How can a small protein cover a largely helical surface of leucine, alanine and phenylalanine while accommodating the polar and charged groups scattered among them? This site poses that problem for a 65-residue minibinder. The target is a Peptidase M17 leucyl aminopeptidase N-terminal domain-containing protein from Verrucomicrobiota, or possibly one domain of it.

Target sequence: MPTLRLPQSAEPLLPFCLRSEDAAENACFETYADLFAFAAACGFARLHGRQPQEPEKFLASPSPIDIAVFKNQGLFHNLLLIGLGSERKADIARDEDRLCRLVEAFADVGCKYLAHELQSWTPARFHLELGRILIAAAEENVKVAI

Starting binder: MTPLEKVREAARISRLENPTPAERERLFELLFEIWVDPQAMANILPGFTVEEDPFIKEALAEVLS

All structures and binding outcomes here are computed predictions, with no affinity measurements behind them. Each trial mutates the baseline, meaning the best design so far. Residues belong to the binder unless marked as the target's.

Problem: Suppose Phe48Glu is present. Is the binder predicted to be poorer?

Solution: Yes, poorer. In the baseline, this loop phenylalanine rests against target Leu84, Gly85 and Arg88. The variant has no reliable pose, perhaps because glutamate cannot replace the ring's nonpolar packing, even with an arginine nearby.

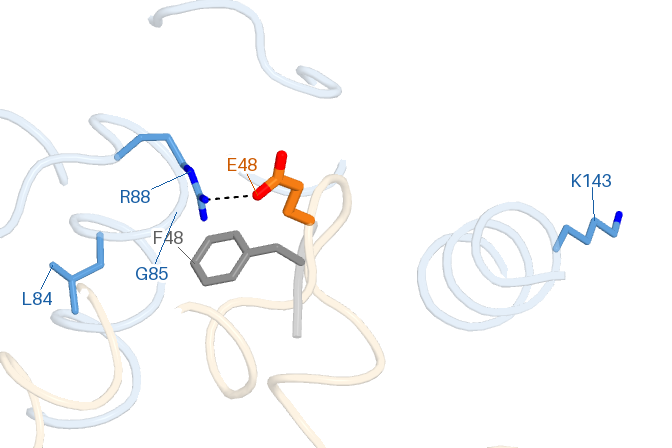
Phe48Glu near target Leu84, Gly85 and Arg88, with the old side chain gray, the new one orange and target residues blue. Dashes in these pictures mark polar contacts in a single prediction; the description keeps to bonds found in a majority of the models.

Problem: A quick check on Val36Tyr: predicted gain, loss or wash?

Solution: A gain, and it becomes the baseline. Valine in helix 2 only grazes target Gly74 and His77. Tyrosine lies against target Leu75 and hydrogen-bonds to target Asp34, so its longer reach and hydroxyl probably help.

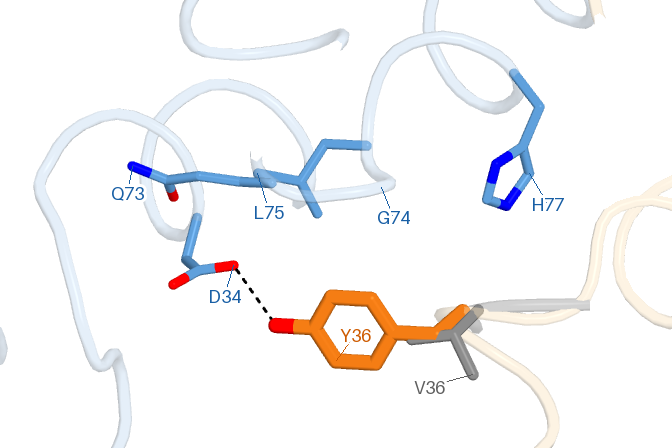
Val36Tyr with target Asp34, Gly74, Leu75 and His77.

Problem: Is Phe28Tyr positive, negative or null for predicted affinity?

Solution: Null, most likely, so phenylalanine stays. Either ring on helix 2 meets target His127, and the added hydroxyl finds no new partner.

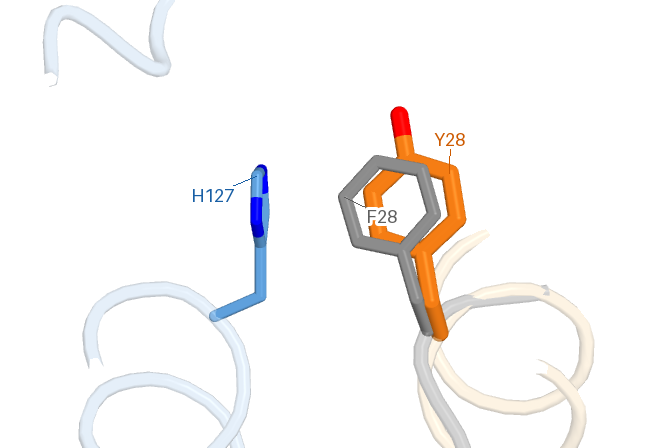
Phe28Tyr beside target His127.

Problem: With Leu45Asp, is the binder expected to become less sticky toward the target?

Solution: Yes, far less. Leucine in helix 3 nestles against target Ala41, Asn78 and Leu81, whereas the variant cannot be placed with confidence. Burying a carboxylate in this mostly nonpolar patch is probably costly.

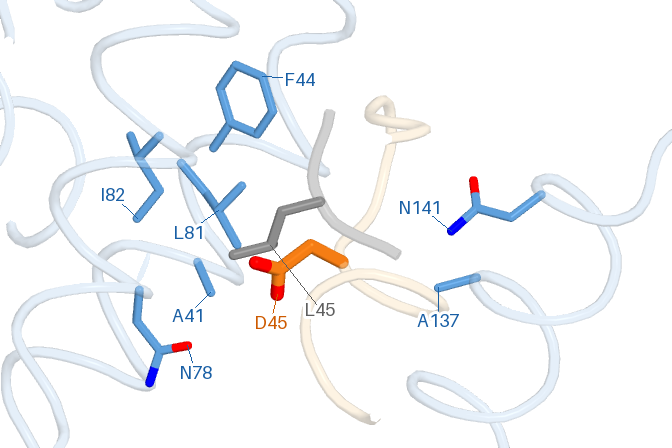
Leu45Asp among target Ala41, Phe44, Asn78 and Leu81.

Problem: Does Asp37Thr/Phe48Asp/Phe55Tyr/Glu62Trp improve modelled binding, or is it a liability?

Solution: It is a large liability, leaving no dependable pose. In the baseline, loop residues Asp37 and Phe48 skim target His77 and lean on target Arg88, respectively. In helix 4, Phe55 covers target Leu84, Arg88, Lys89 and Ala90, and Glu62 forms a salt bridge with target Arg94. Packing and charge change together, so no one mutation takes the blame.

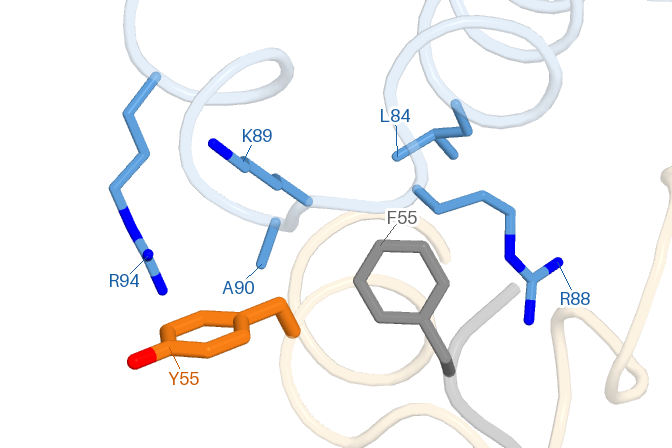
Phe55Tyr, with the variant laid onto the earlier pose, near target Leu84, Arg88, Lys89 and Ala90.

Problem: Suppose the binder carries Glu62Asn. Is it predicted to bind more poorly?

Solution: No, about as well as before, and the baseline stands. Asparagine gives up the salt bridge to target Arg94 and makes no lasting contact, suggesting that this charge pair contributes little.

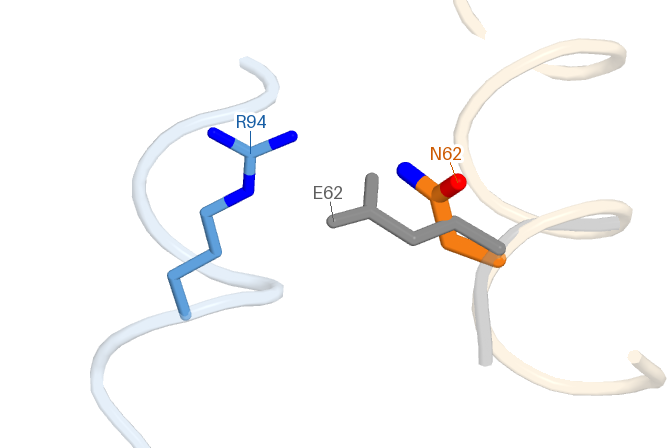
Glu62Asn beside target Arg94.

Problem: Is Leu45Pro a computed gain, loss or wash?

Solution: A large loss. Leucine's contacts with target Ala41, Asn78 and Leu81 give way to an uncertain pose. Proline, like aspartate, lacks leucine's nonpolar reach, and it may also distort helix 3.

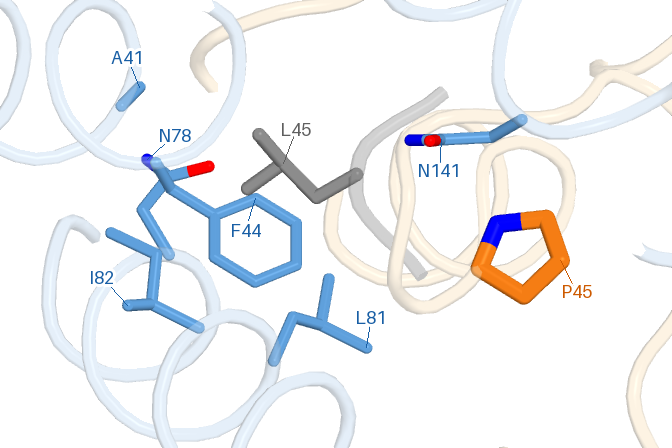
Leu45Pro, laid onto the earlier pose, with target Ala41, Asn78 and Leu81.

Problem: How does Arg15Lys/Leu45Ala/Pro46Thr/Ile56Tyr rate for predicted affinity: positive, negative or null?

Solution: Strongly negative, most likely. In the baseline, Arg15 in helix 1 pairs with target Glu139, Leu45 and Pro46 share target Leu81, and Ile56 in helix 4 touches target Leu84. The variant has no convincing placement. Shortening Leu45 is a plausible cause given the earlier trials, but its effect is not isolated.

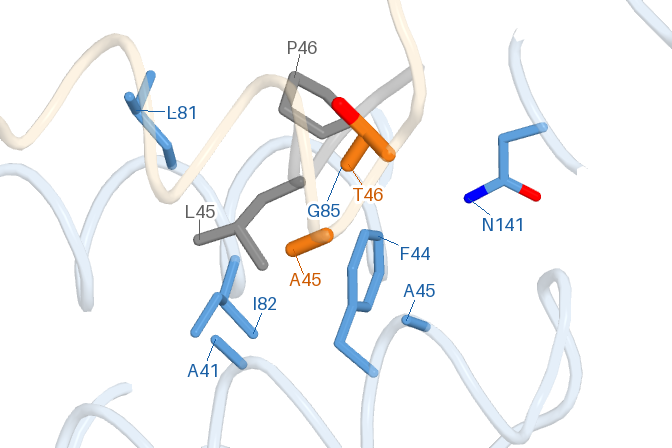
Leu45Ala/Pro46Thr with target Ala41, Phe44, Leu81 and Gly85.

Problem: Does Ala11Phe make the modelled binder less sticky?

Solution: No, about equally sticky, so alanine stays. Both side chains contact target Ile135 from helix 1. The ring gains no extra partner, while elsewhere Phe48 loses contact with target Arg88.

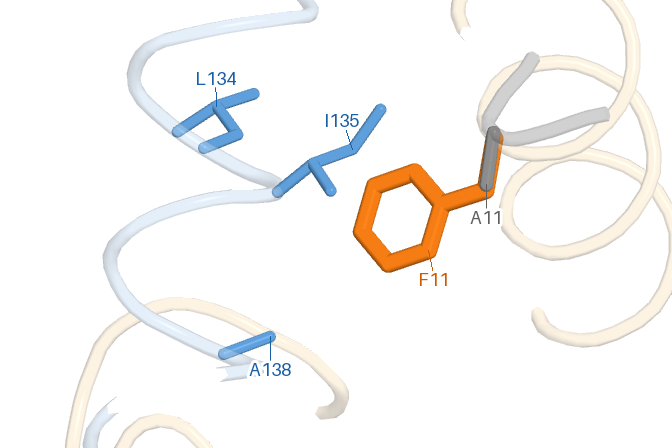
Ala11Phe beside target Leu134, Ile135 and Ala138.

Problem: Does Asp37Pro improve predicted binding, or is it a liability?

Solution: It is a serious liability, with no trustworthy pose. Aspartate only brushes target His77, so its contacts do not explain this. Proline may restrict the turn between helices 2 and 3, especially next to Pro38.

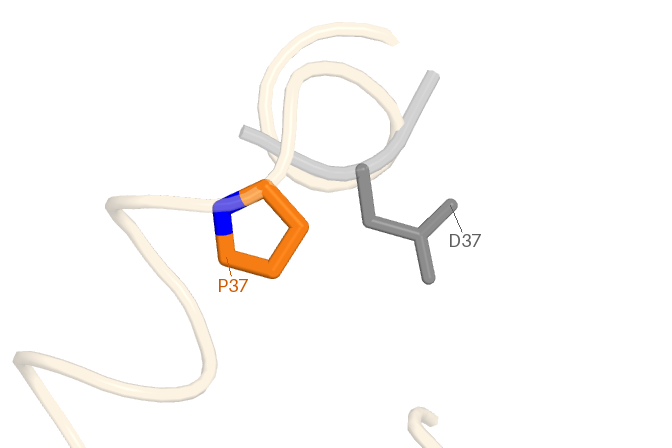
Asp37Pro, laid onto the earlier pose, with no target residue close enough to draw.

Problem: Suppose Pro46Phe is introduced. Is a poorer binder expected?

Solution: No, a better one, which becomes the baseline. Proline in helix 3 touches only target Leu81, while phenylalanine also reaches target Phe44 and Gly85. This broader nonpolar coverage appears to outweigh contacts lost by Leu45, Phe48 and Phe55, although Glu62 and Val63 also gain some.

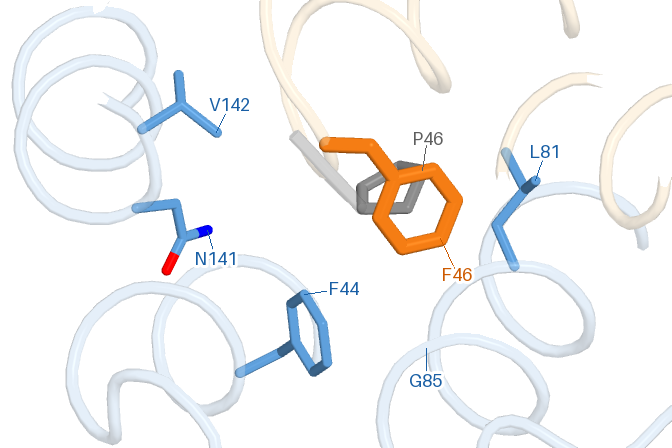
Pro46Phe with target Phe44, Leu81 and Gly85.

Problem: A quick check on Trp35Gln/Asp37Asn/Ala42Ile/Phe46Ile: predicted gain, loss or wash?

Solution: A loss, with a different pose. Trp35 in helix 2 ordinarily fits among target Ala37, Phe38, Ala41, Leu75 and Asn78, its backbone hydrogen-bonding to target His77 and Asn78. Glutamine instead bonds to the backbone of target His127. Ile42 takes over much of tryptophan's patch, Ile46 meets target Leu81 and Ile82, and Asn37 has no stable partner. Removing the large indole may drive the rearrangement, but the four effects cannot be separated.

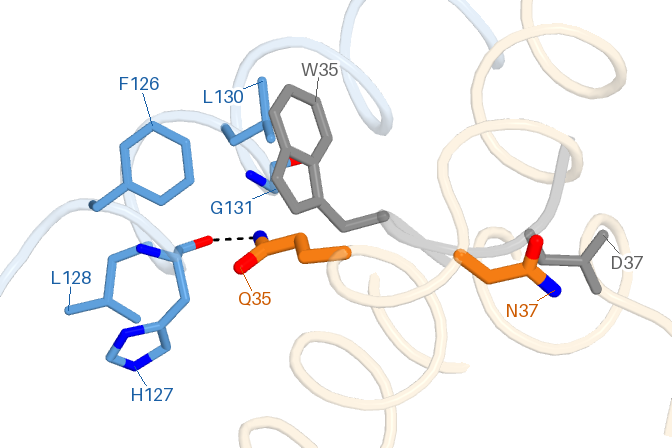
Trp35Gln/Asp37Asn, with the old binder laid onto the new pose, near target His127 and Leu130.

Problem: Is Pro38Glu positive, negative or null for computed affinity?

Solution: Very negative, most likely. Both residues touch target His77, so the local contact does not explain it. Proline may set the start of helix 3. Farther away, Glu62 and Val63 lose target Ala93 and His77, while Phe48 gains target Val142.

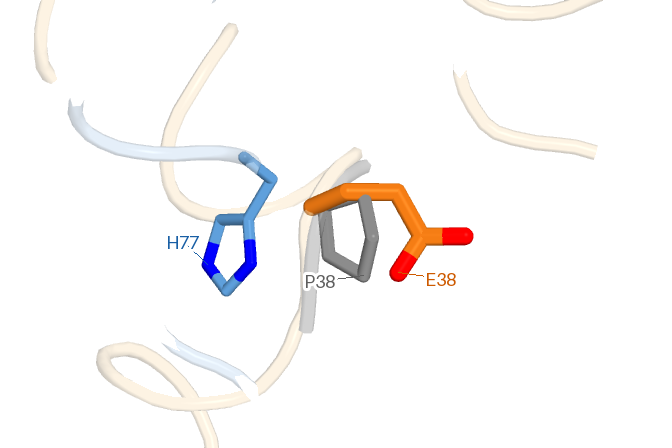
Pro38Glu beside target His77.

Problem: With Ala42Leu, is the binder predicted to be less sticky?

Solution: Yes, much less. Either residue meets target Leu81 from helix 3, but in the variant, nearby Leu45 loses target Ala41. The added bulk may prevent the helix from seating closely.

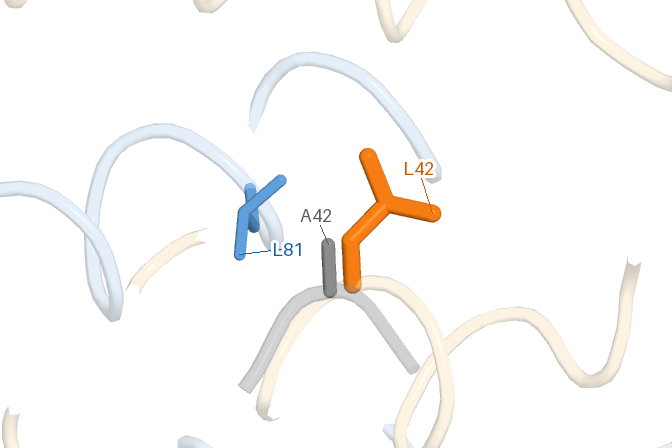
Ala42Leu beside target Leu81.

Problem: Does Ala11Met/Phe28Glu/Gly47Ala/Ala59Ile help modelled binding, or is it a liability?

Solution: It is a liability. Met11 trades target Ile146 for Ile135 and Glu139, and Glu28 swaps target His127 for a salt bridge to target Arg125. Loop residue 47 shifts from grazing target Val142 to touching target Asn141, while Ile59 keeps target Leu84. Losses elsewhere may outweigh the new contacts, including Ser14's backbone hydrogen bond to target Arg132 and Leu45's contact with target Ala41.

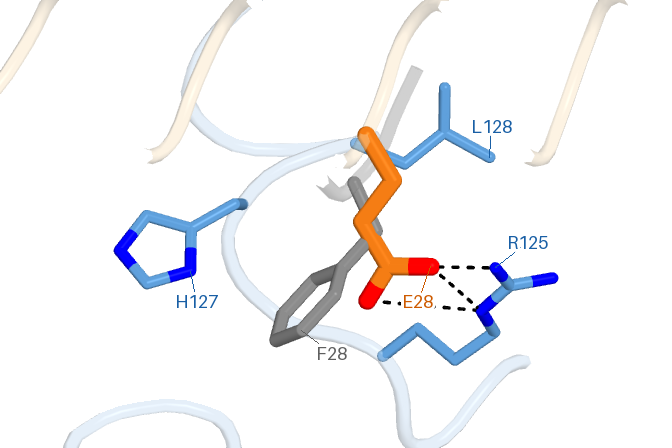
Phe28Glu with target Arg125, His127 and Leu128.

Problem: Suppose Met41Gln is present. Is predicted binding poorer?

Solution: Yes, far poorer. Methionine in helix 3 spans target His77, Asn78 and Leu134, whereas glutamine only skims target His77, Asn78 and Leu81. Though similar in length, a polar amide probably fills this space less well than a thioether.

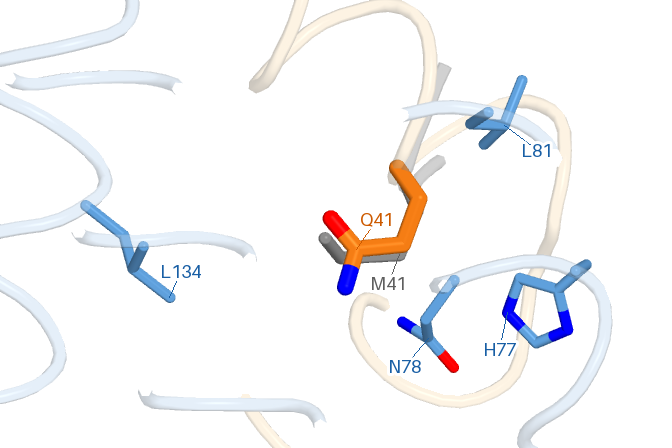
Met41Gln among target His77, Asn78, Leu81 and Leu134.

Problem: Is Phe46Ser a predicted gain, loss or wash?

Solution: A loss. Small, polar serine keeps none of the ring's contacts with target Phe44, Leu81 and Gly85. Helix 4 gains some contacts and loses others, apparently without compensating. This again argues for a large nonpolar side chain at position 46.

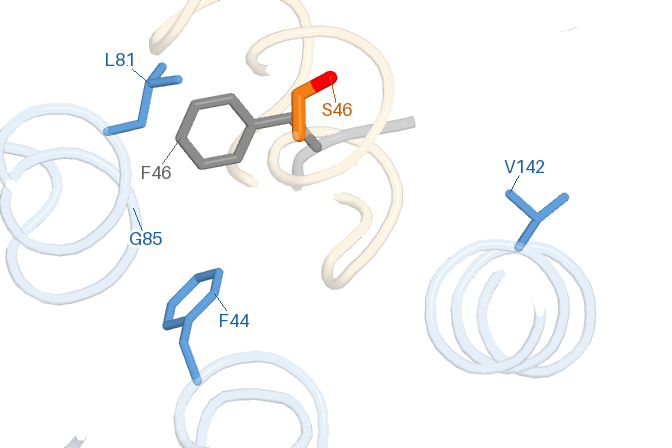
Phe46Ser with target Phe44, Leu81 and Gly85.

Problem: How does Leu4Arg/Tyr36Gln/Asn43Leu/Ile56Leu rate for expected affinity: positive, negative or null?

Solution: Strongly positive, most likely, and all four mutations enter the baseline. Three previously idle positions engage: Arg4 in helix 1 hydrogen-bonds to the backbone of target Ala145, Leu43 in helix 3 rests on that same alanine, and Leu56 meets target Leu84. Gln36 gives up target Leu75 and only brushes target His77. Among other shifts, Ile44 gains a backbone hydrogen bond to target Asn141. The wider grip may explain the gain, but no single mutation can be credited.

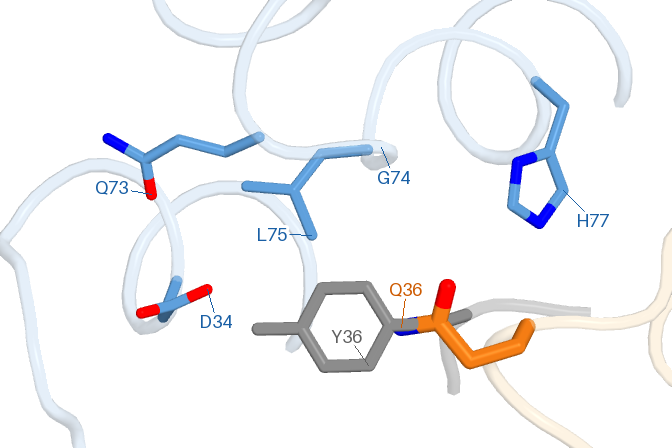
Tyr36Gln with target Asp34, Leu75 and His77.

Problem: On this baseline, is Phe28Tyr expected to make the binder less sticky?

Solution: No, about equally sticky, so phenylalanine stays. The ring's contact moves from target His127 to target Leu128, and the hydroxyl again brings no evident benefit.

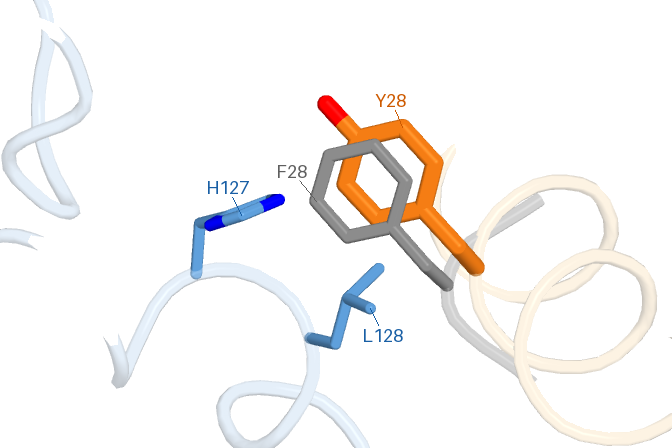
Phe28Tyr beside target His127 and Leu128.

The best design overall carries Leu4Arg/Val36Gln/Asn43Leu/Pro46Phe/Ile56Leu. It is predicted to bind far better than the start, with a confidently modelled interface.

Final binder: MTPREKVREAARISRLENPTPAERERLFELLFEIWQDPQAMALILFGFTVEEDPFLKEALAEVLS

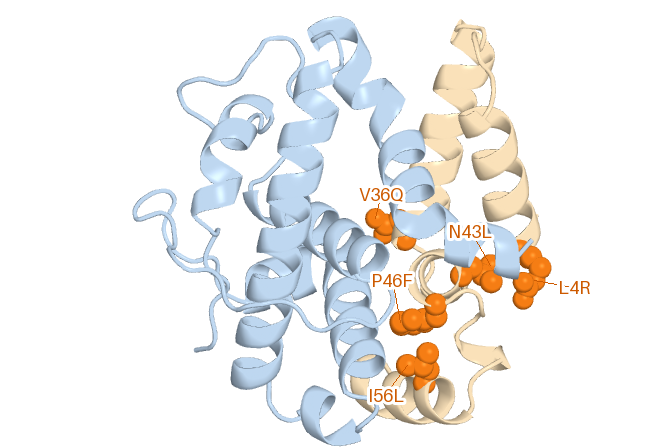
The whole final complex, with the target pale blue, the binder pale orange and side chains that differ from the start as orange spheres.

The predictions favor a nonpolar center on helix 3: methionine at 41 against target Asn78, leucine at 45 against target Ala41, Phe44 and Leu81, and phenylalanine at 46 against target Phe44, Leu81 and Gly85. Trp35 covers the adjoining patch, although its role is never tested alone. Helix 4 lays Phe55, Leu56 and their nonpolar neighbors along the target helix bearing Leu80 and Leu84. Arg4, Gln36, Leu43 and Leu56 are favored as a set, while positions 11, 28 and 62 tolerate the single mutations tried.

The predictions disfavor a carboxylate at 45 or 48, a polar replacement at 41 or 46, leucine's bulk at 42, proline at 37 or 45, and glutamate in place of Pro38. For this target, they reward close nonpolar packing more consistently than salt bridges.